# Nanobody variants against a DUF4920 domain-containing protein

A tryptophan set in a helix is the most distinctive residue of this site on a bacterial DUF4920 domain-containing protein. The surrounding surface mixes hydrophobic and charged side chains. All structures and outcomes here are computed predictions, untested by experiment.

Target sequence: MHRILLIFTLVILSCSMQESESDLLSRKNPDGFYGNKIVLEEYSSFKDLMSYSRNYLNKDVLITGEIVEVCPMRGCWINVKDNSSDIVIRIKVTDGMIVFPLSSKSKQVDIQGKFTRLNFTEQQAKNWKVHLAAEQGIVLKHEDIVLNESDLVEYRIVGESAQIYSYGCK

Starting nanobody: EVQLVESGGGLVQPGRSLTLSCAASGSSFSSYMYGWYRQAPGKQRELVAAILRSKTAYADSVKGRFTISRDNAKNSIYLQMNSLRPEDTALYYCARFWLGPNSTIYWGQGTQVTVSS

This is the structural model for those sequences.
Amino acid sequence: MHRILLIFTLVILSCSMQESESDLLSRKNPDGFYGNKIVLEEYSSFKDLMSYSRNYLNKDVLITGEIVEVCPMRGCWINVKDNSSDIVIRIKVTDGMIVFPLSSKSKQVDIQGKFTRLNFTEQQAKNWKVHLAAEQGIVLKHEDIVLNESDLVEYRIVGESAQIYSYGCK
Amino acid sequence: EVQLVESGGGLVQPGRSLTLSCAASGSSFSSYMYGWYRQAPGKQRELVAAILRSKTAYADSVKGRFTISRDNAKNSIYLQMNSLRPEDTALYYCARFWLGPNSTIYWGQGTQVTVSS
């Protein structure tokens, strides 16, 4: 009993000495491995994922890119930009599975996860266009917006594994 | 694969005119939004003009002087720049972009415009 409690206490102390969710979010050096082991060896390009999306839907893919935004509240999503284009894919993780540190912004990342598609209503899609145009300094009105099918769709990755590193240092 | 190739830049005197051209390759030219951006030394890249179908938008600094247009048959976008000023000096980029969930912008290489006496 006492010996089992001490072993259990030691294991609990070892687990509690790991970074908390808040400590992970505020971690100063984000480099390293997150989530499951990366097992895919071949990278999919952002261009292929967007152009041939039907071939990748609901399959695990491996990508590399630059983290341009991190969820400020819980680090449960990142936006990853292609190194060679301005294509951006959001990586969403199951809450508590991975916490991306805020310091991850501007770092390189390898992401493995399931390529997915989200559908939007016309109202949601129009709201997005207004927002994105305003970020570009252009004011759009709802009555001026013409939608096509790709305005109603976002492609995302459900992230399972990540490796964060400095550009050129892998 | 899309490619954007700008041309028409050069050295011009204040008050003169210049036309920039952007040849776009790839399919579905008419369905995309296009823009002209510029970056002056020591400044951030800024939108100059945009065109989506028949809709156009202009930065306040160029409104009334610059005109964006497109020719769907030639897969080309144009920027007519009139009454040029020294402050219009910049590297001018053609861009194809998507105002949607996966914010996608393809950039050309740029063409230099220099306005000086």

Numbering runs sequentially along each chain rather than following an antibody scheme. The binder starts with most of its contacts in CDR3, the third of its binding loops, supported by CDR1, CDR2 and the framework. Each trial makes substitutions in the parent, meaning the best binder so far.

Trial 1. The K55H/G100L/P101R variant is predicted to lose binding strength against the parent. In the parent, CDR2 Lys55 forms a salt bridge with target Asp144, while in CDR3 Gly100 grazes target Leu132 and Pro101 rests against target Phe120, Val153 and Glu154. The variant cannot be placed reliably, so no single substitution can be blamed.

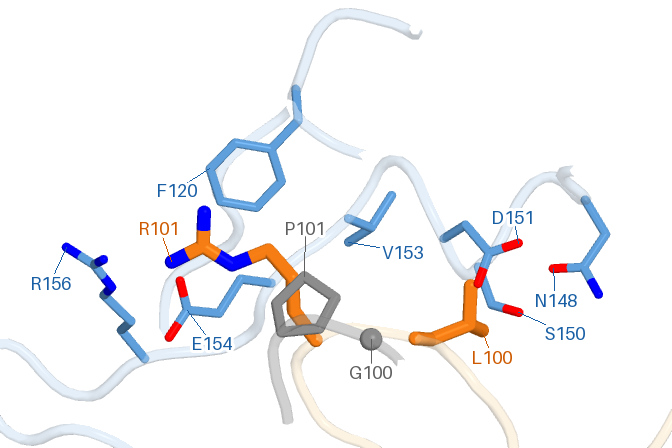
P101R and G100L are overlaid on the parent's pose near target Phe120, Val153 and Glu154, with old side chains gray, new ones orange and target residues blue. The close-ups each come from a single predicted structure, whose polar contacts are dashed; the text goes by what most predictions agree on, which may be fewer bonds.

Trial 2. With N102S/S103T/I105F applied to CDR3, predicted binding is reduced. The parent's Asn102 touches target Met50 and hydrogen-bonds to the backbone of target Val88 and Tyr155, whereas its Ser103 and Ile105 make only glancing contact. Serine may be too short for those bonds, though the variant has no dependable pose to show it.

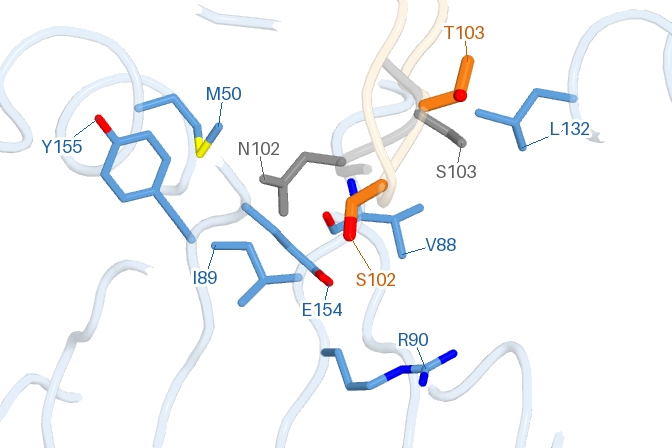
N102S and S103T are overlaid on the parent's pose beside target Met50, Val88 and Tyr155.

Trial 3. Should the binder carry R53V/N102F/T104R, its affinity is expected to fall sharply. Arg53 in CDR2 and Thr104 in CDR3 only brush the target beforehand. Phenylalanine cannot reproduce the side-chain hydrogen bonds of binder Asn102, a plausible cause, but the new contacts are uncertain.

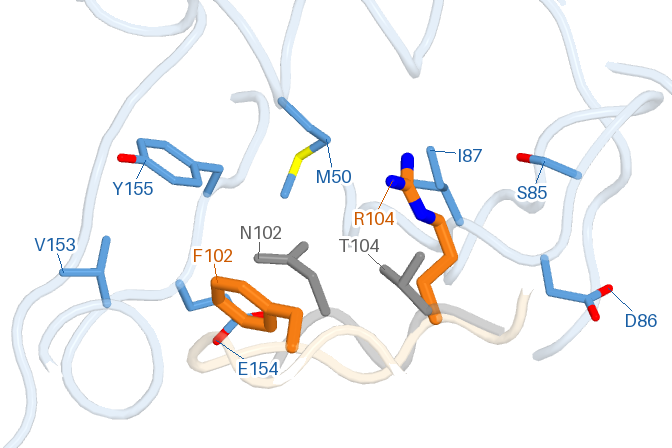
N102F and T104R are overlaid on the parent's pose near target Met50, Asp86 and Tyr155.

Trial 4. The modelled interaction of the P101I/I105Y/Y106F variant is weaker than the parent's. Of these CDR3 residues, only Pro101 sits firmly against the target. Losing its rigid ring might alter the loop, but without a reliable pose the cause stays open.

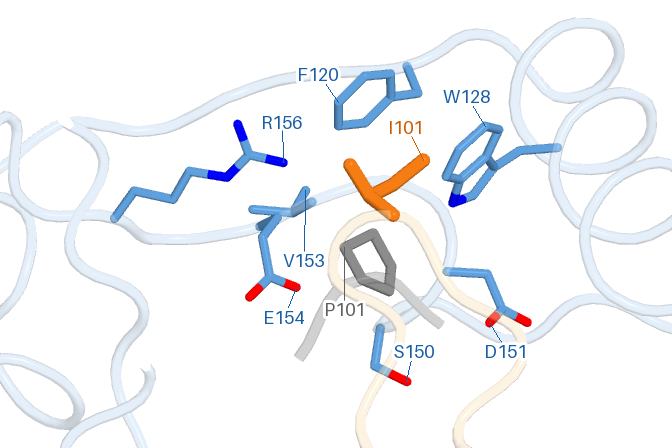
P101I is shown with target Phe120, Trp128, Val153 and Glu154.

Trial 5. With K55R/W98Y/Y106I, predicted binding is enhanced, and this variant becomes the parent. Arg55 keeps the salt bridge to target Asp144, and adds contact with target Ile138 and a hydrogen bond to the neighboring Val139 backbone. In CDR3, Tyr98 hydrogen-bonds to target Ser150 and Asp151, polar residues that tryptophan merely lay against. Either change could help, while binder position 106 makes no lasting contact before or after.

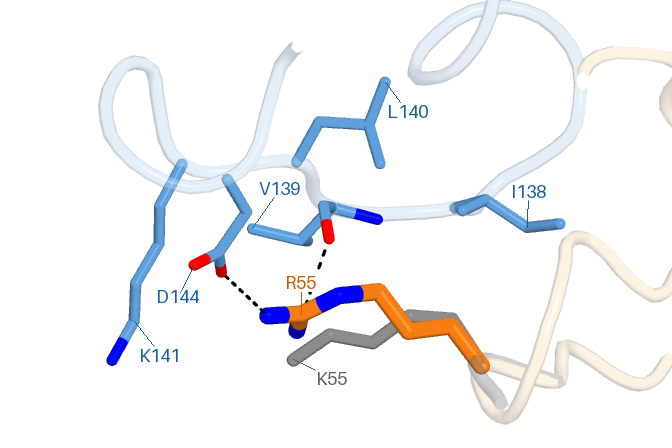
K55R is shown near target Ile138, Val139 and Asp144, with the old binder overlaid on the new pose.

Trial 6. Should the binder carry N102W, its predicted affinity falls steeply. Binder Asn102 fits among target Met50, Glu154 and Tyr155 while bonding to the target's strand backbone. The variant has no trustworthy pose, but an indole ring is probably too bulky to stand in for that small amide.

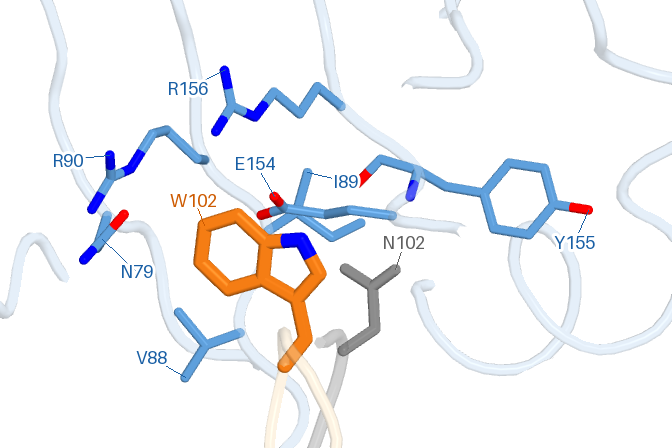
N102W is overlaid on the parent's pose beside target Val88, Glu154 and Tyr155.

Trial 7. The N102I variant loses computed binding strength against the parent. Ile102 lies against target Val88, Ile89, Arg90 and Glu154 but lacks asparagine's hydrogen bonds, and binder Arg55 loses contact with target Ile138. Nonpolar packing seems a poor exchange for satisfying the target's polar backbone.

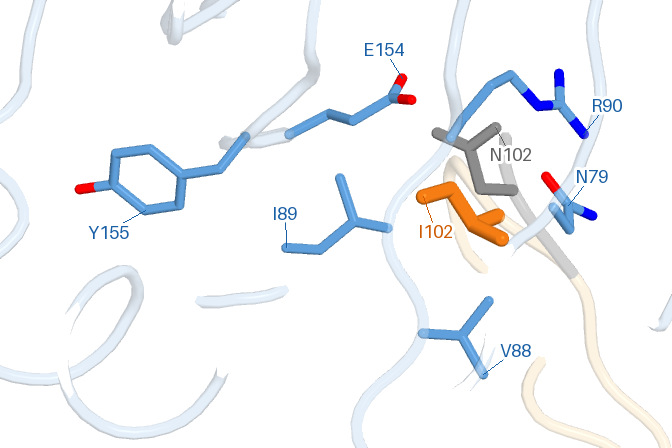
N102I is shown near target Val88, Ile89, Arg90 and Glu154, with the old binder overlaid on the new pose.

Trial 8. With N102R applied, binding is expected to weaken. Arginine can donate hydrogen bonds, so polarity alone appears insufficient here. Its placement is uncertain, but it may be too long to meet the backbone of target Val88 and Tyr155 as asparagine does.

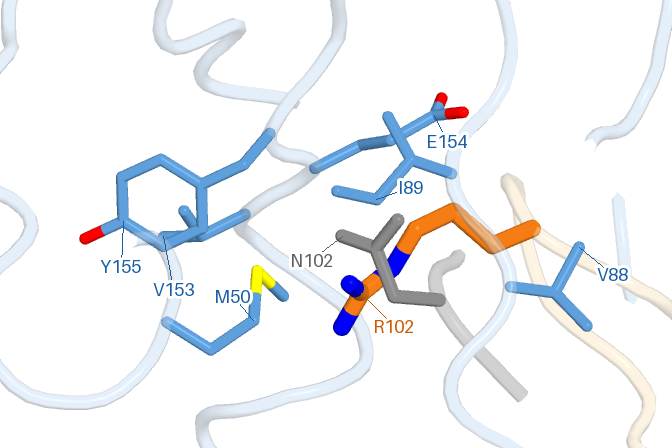
N102R is shown with target Met50, Val88 and Tyr155.

Trial 9. Should the binder carry L99E, its modelled affinity drops greatly. Leu99 in CDR3 rests on target Leu132 and Ala133, and its backbone hydrogen-bonds to target Lys129. No reliable pose emerges for glutamate, whose charge would probably be costly to bury against this hydrophobic stretch of helix.

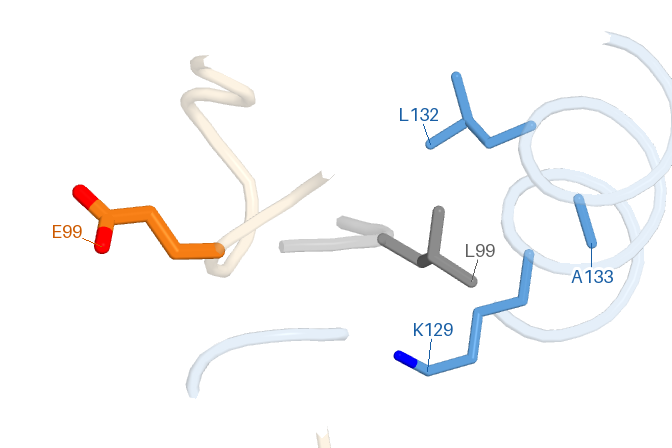
L99E is overlaid on the parent's pose against target Lys129, Leu132 and Ala133.

Trial 10. The L52Y variant gains predicted binding strength and becomes the parent. In CDR2, Tyr52 touches target Ile138 and Leu140 just as leucine does. Elsewhere, binder Ala57 gains contact with target Ile138, and binder Thr104 with target Asp86. The larger ring may seat the binder more snugly against this hydrophobic loop.

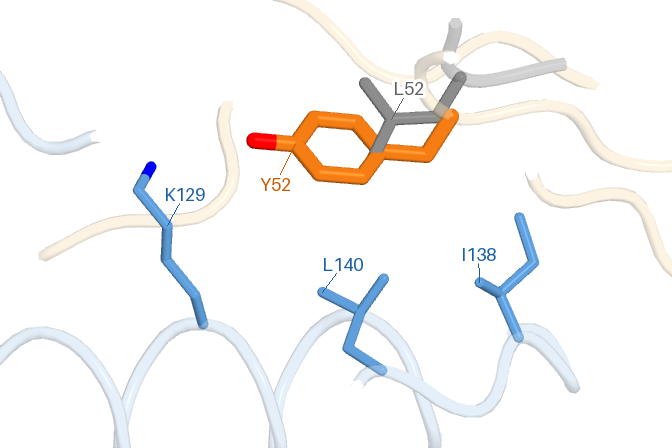
L52Y is shown with target Lys129, Ile138 and Leu140.

Trial 11. With R55K/T104R/I106Y, predicted binding is roughly maintained, and the parent stays. Lys55 touches target Ile138, which binder Tyr52 releases. It lacks arginine's salt bridge to target Asp144 but also avoids the like charge of target Lys141. Arg104 adds contact with target Val88, and Tyr106, like isoleucine, meets target Asp86. Gains and losses may cancel.

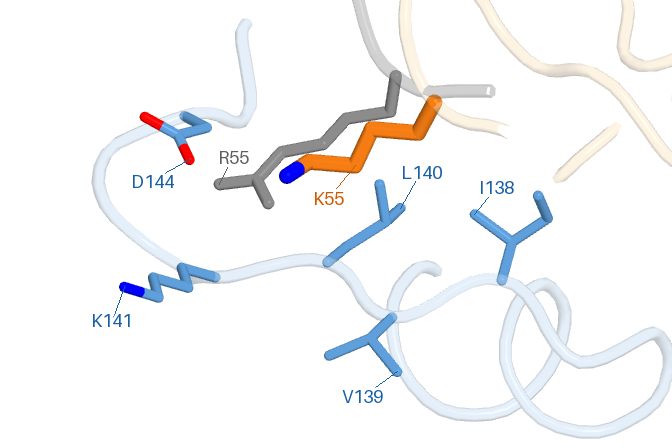
R55K is shown with target Ile138, Lys141 and Asp144.

Trial 12. Should the binder carry L99I/P101R/I105Q, its affinity is expected to rise, and all three substitutions are carried forward. Arg101 retains proline's contacts with target Phe120 and Glu154, reaches target Trp128 and hydrogen-bonds to the backbone of target Asp151. Ile99 gives up leucine's hold on the helix, and Gln105 has no stable partner. Arginine is thus a plausible contributor, though it is not tested alone and CDR2 also gains contacts with target Val146.

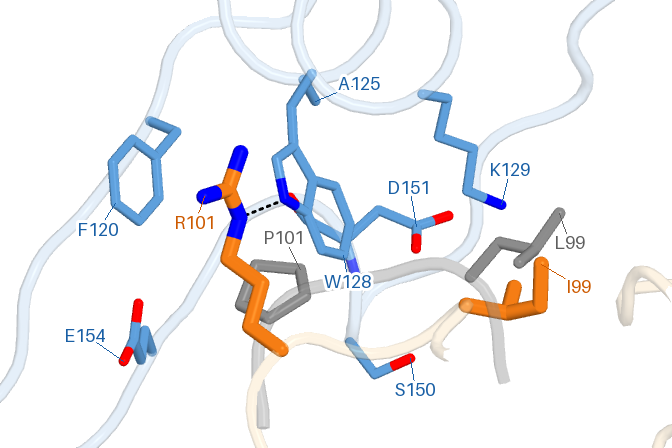
P101R and L99I are shown with target Phe120, Trp128, Asp151 and Glu154.

Trial 13. The I99L/S103T/I106L variant makes a stronger modelled interaction and replaces the parent. Leu99 regains its packing against target Lys129, Leu132 and Ala133, along with its backbone hydrogen bond. Thr103 presses on target Asp86, which serine only skims, and Leu106 keeps isoleucine's contact there. Binder Gly100 and Arg55 also gain hydrogen bonds to target Trp128 and Val139, respectively. Leucine's shape may suit the helix better than isoleucine's, but the three effects cannot be separated.

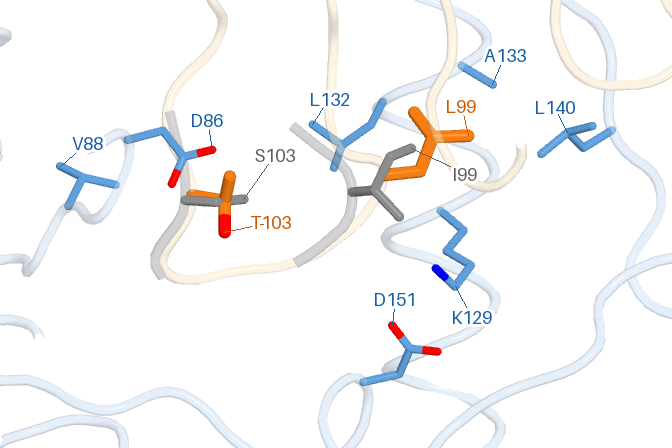
I99L and S103T are shown with target Asp86, Lys129, Leu132 and Ala133.

Trial 14. With M33V applied, computed binding is reduced. Met33 in CDR1 spans target Ala133, Gln136 and Ile138, whereas valine reaches only Gln136. Binder Ala57 also loses target Ile138, although binder Phe97 gains target Leu132. Methionine's length probably lets it bridge helix and loop.

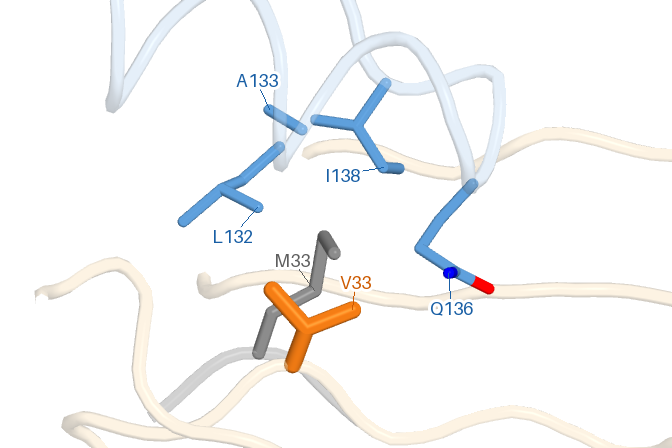
M33V is shown with target Ala133, Gln136 and Ile138.

Trial 15. Should the binder carry R55K/T103S/T104R, its predicted affinity falls far below the parent's. Lys55 touches target Leu140 but loses arginine's salt bridge and hydrogen bond. Ser103 only grazes target Asp86, and Arg104 trades packing on target Lys81 and Asp86 for Val68. Binder Leu99 and Gly100 lose their backbone hydrogen bonds too. Since R55K and T104R are tolerated in trial 11, the cost may come from T103S or from their changed surroundings.

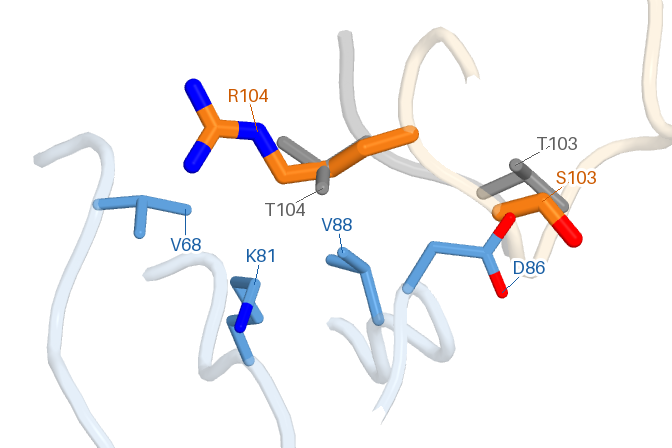
T104R and T103S are shown with target Val68, Lys81, Asp86 and Val88.

Trial 16. The R101P/T103S/T104P variant is predicted to bind far more weakly than the parent. Pro101 lacks arginine's contact with target Trp128 and its salt bridge to target Glu154, while Ser103 leaves target Asp86. Pro104 loses threonine's backbone hydrogen bond to that same aspartate, perhaps because proline has no amide hydrogen. Any of these losses could contribute.

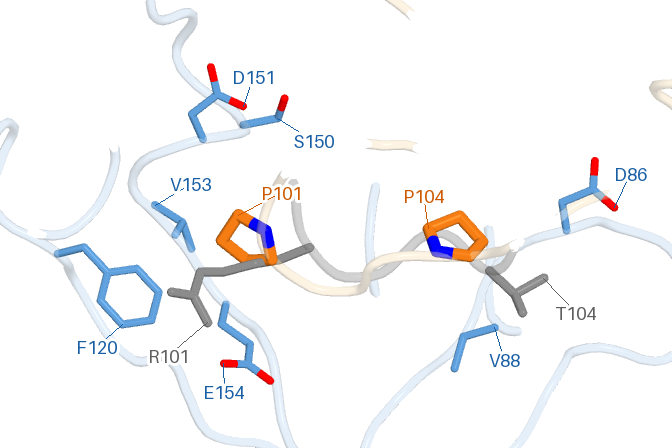
R101P and T104P are shown with target Asp86, Val88, Phe120 and Glu154.

The best design overall comes from trial 13 and is predicted to bind far better than the start. It differs from the start by L52Y/K55R/W98Y/P101R/S103T/I105Q/Y106L.

Final sequence: EVQLVESGGGLVQPGRSLTLSCAASGSSFSSYMYGWYRQAPGKQRELVAAIYRSRTAYADSVKGRFTISRDNAKNSIYLQMNSLRPEDTALYYCARFYLGRNTTQLWGQGTQVTVSS

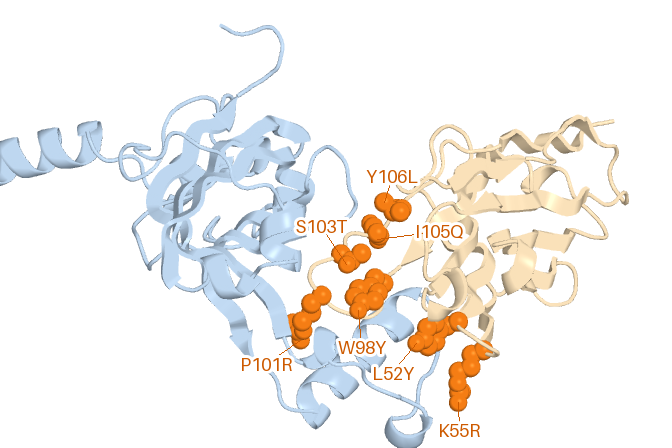
The final complex shows the target in pale blue and the binder in pale orange, with side chains that differ from the start as orange spheres.

The predictions favor a binder that combines backbone hydrogen bonding with hydrophobic packing. Single substitutions give the clearest guidance: a small amide at binder position 102 for the backbone of target Val88 and Tyr155, and a nonpolar leucine at 99 for target Leu132 and Ala133. They also support the binder's long Met33 and aromatic Tyr52 beside the target loop bearing Ile138 and Leu140.

Combined substitutions suggest, less firmly, binder Arg55 facing target Asp144, Tyr98 bonding to target Ser150, Arg101 reaching target Trp128 and Glu154, and Thr103 and Thr104 against target Asp86. The predictions disfavor replacing binder Asn102, especially with an aromatic residue, putting a negative charge at 99 or shortening the side chain at 33. They also weigh against combinations that remove both threonines along with either of those arginines.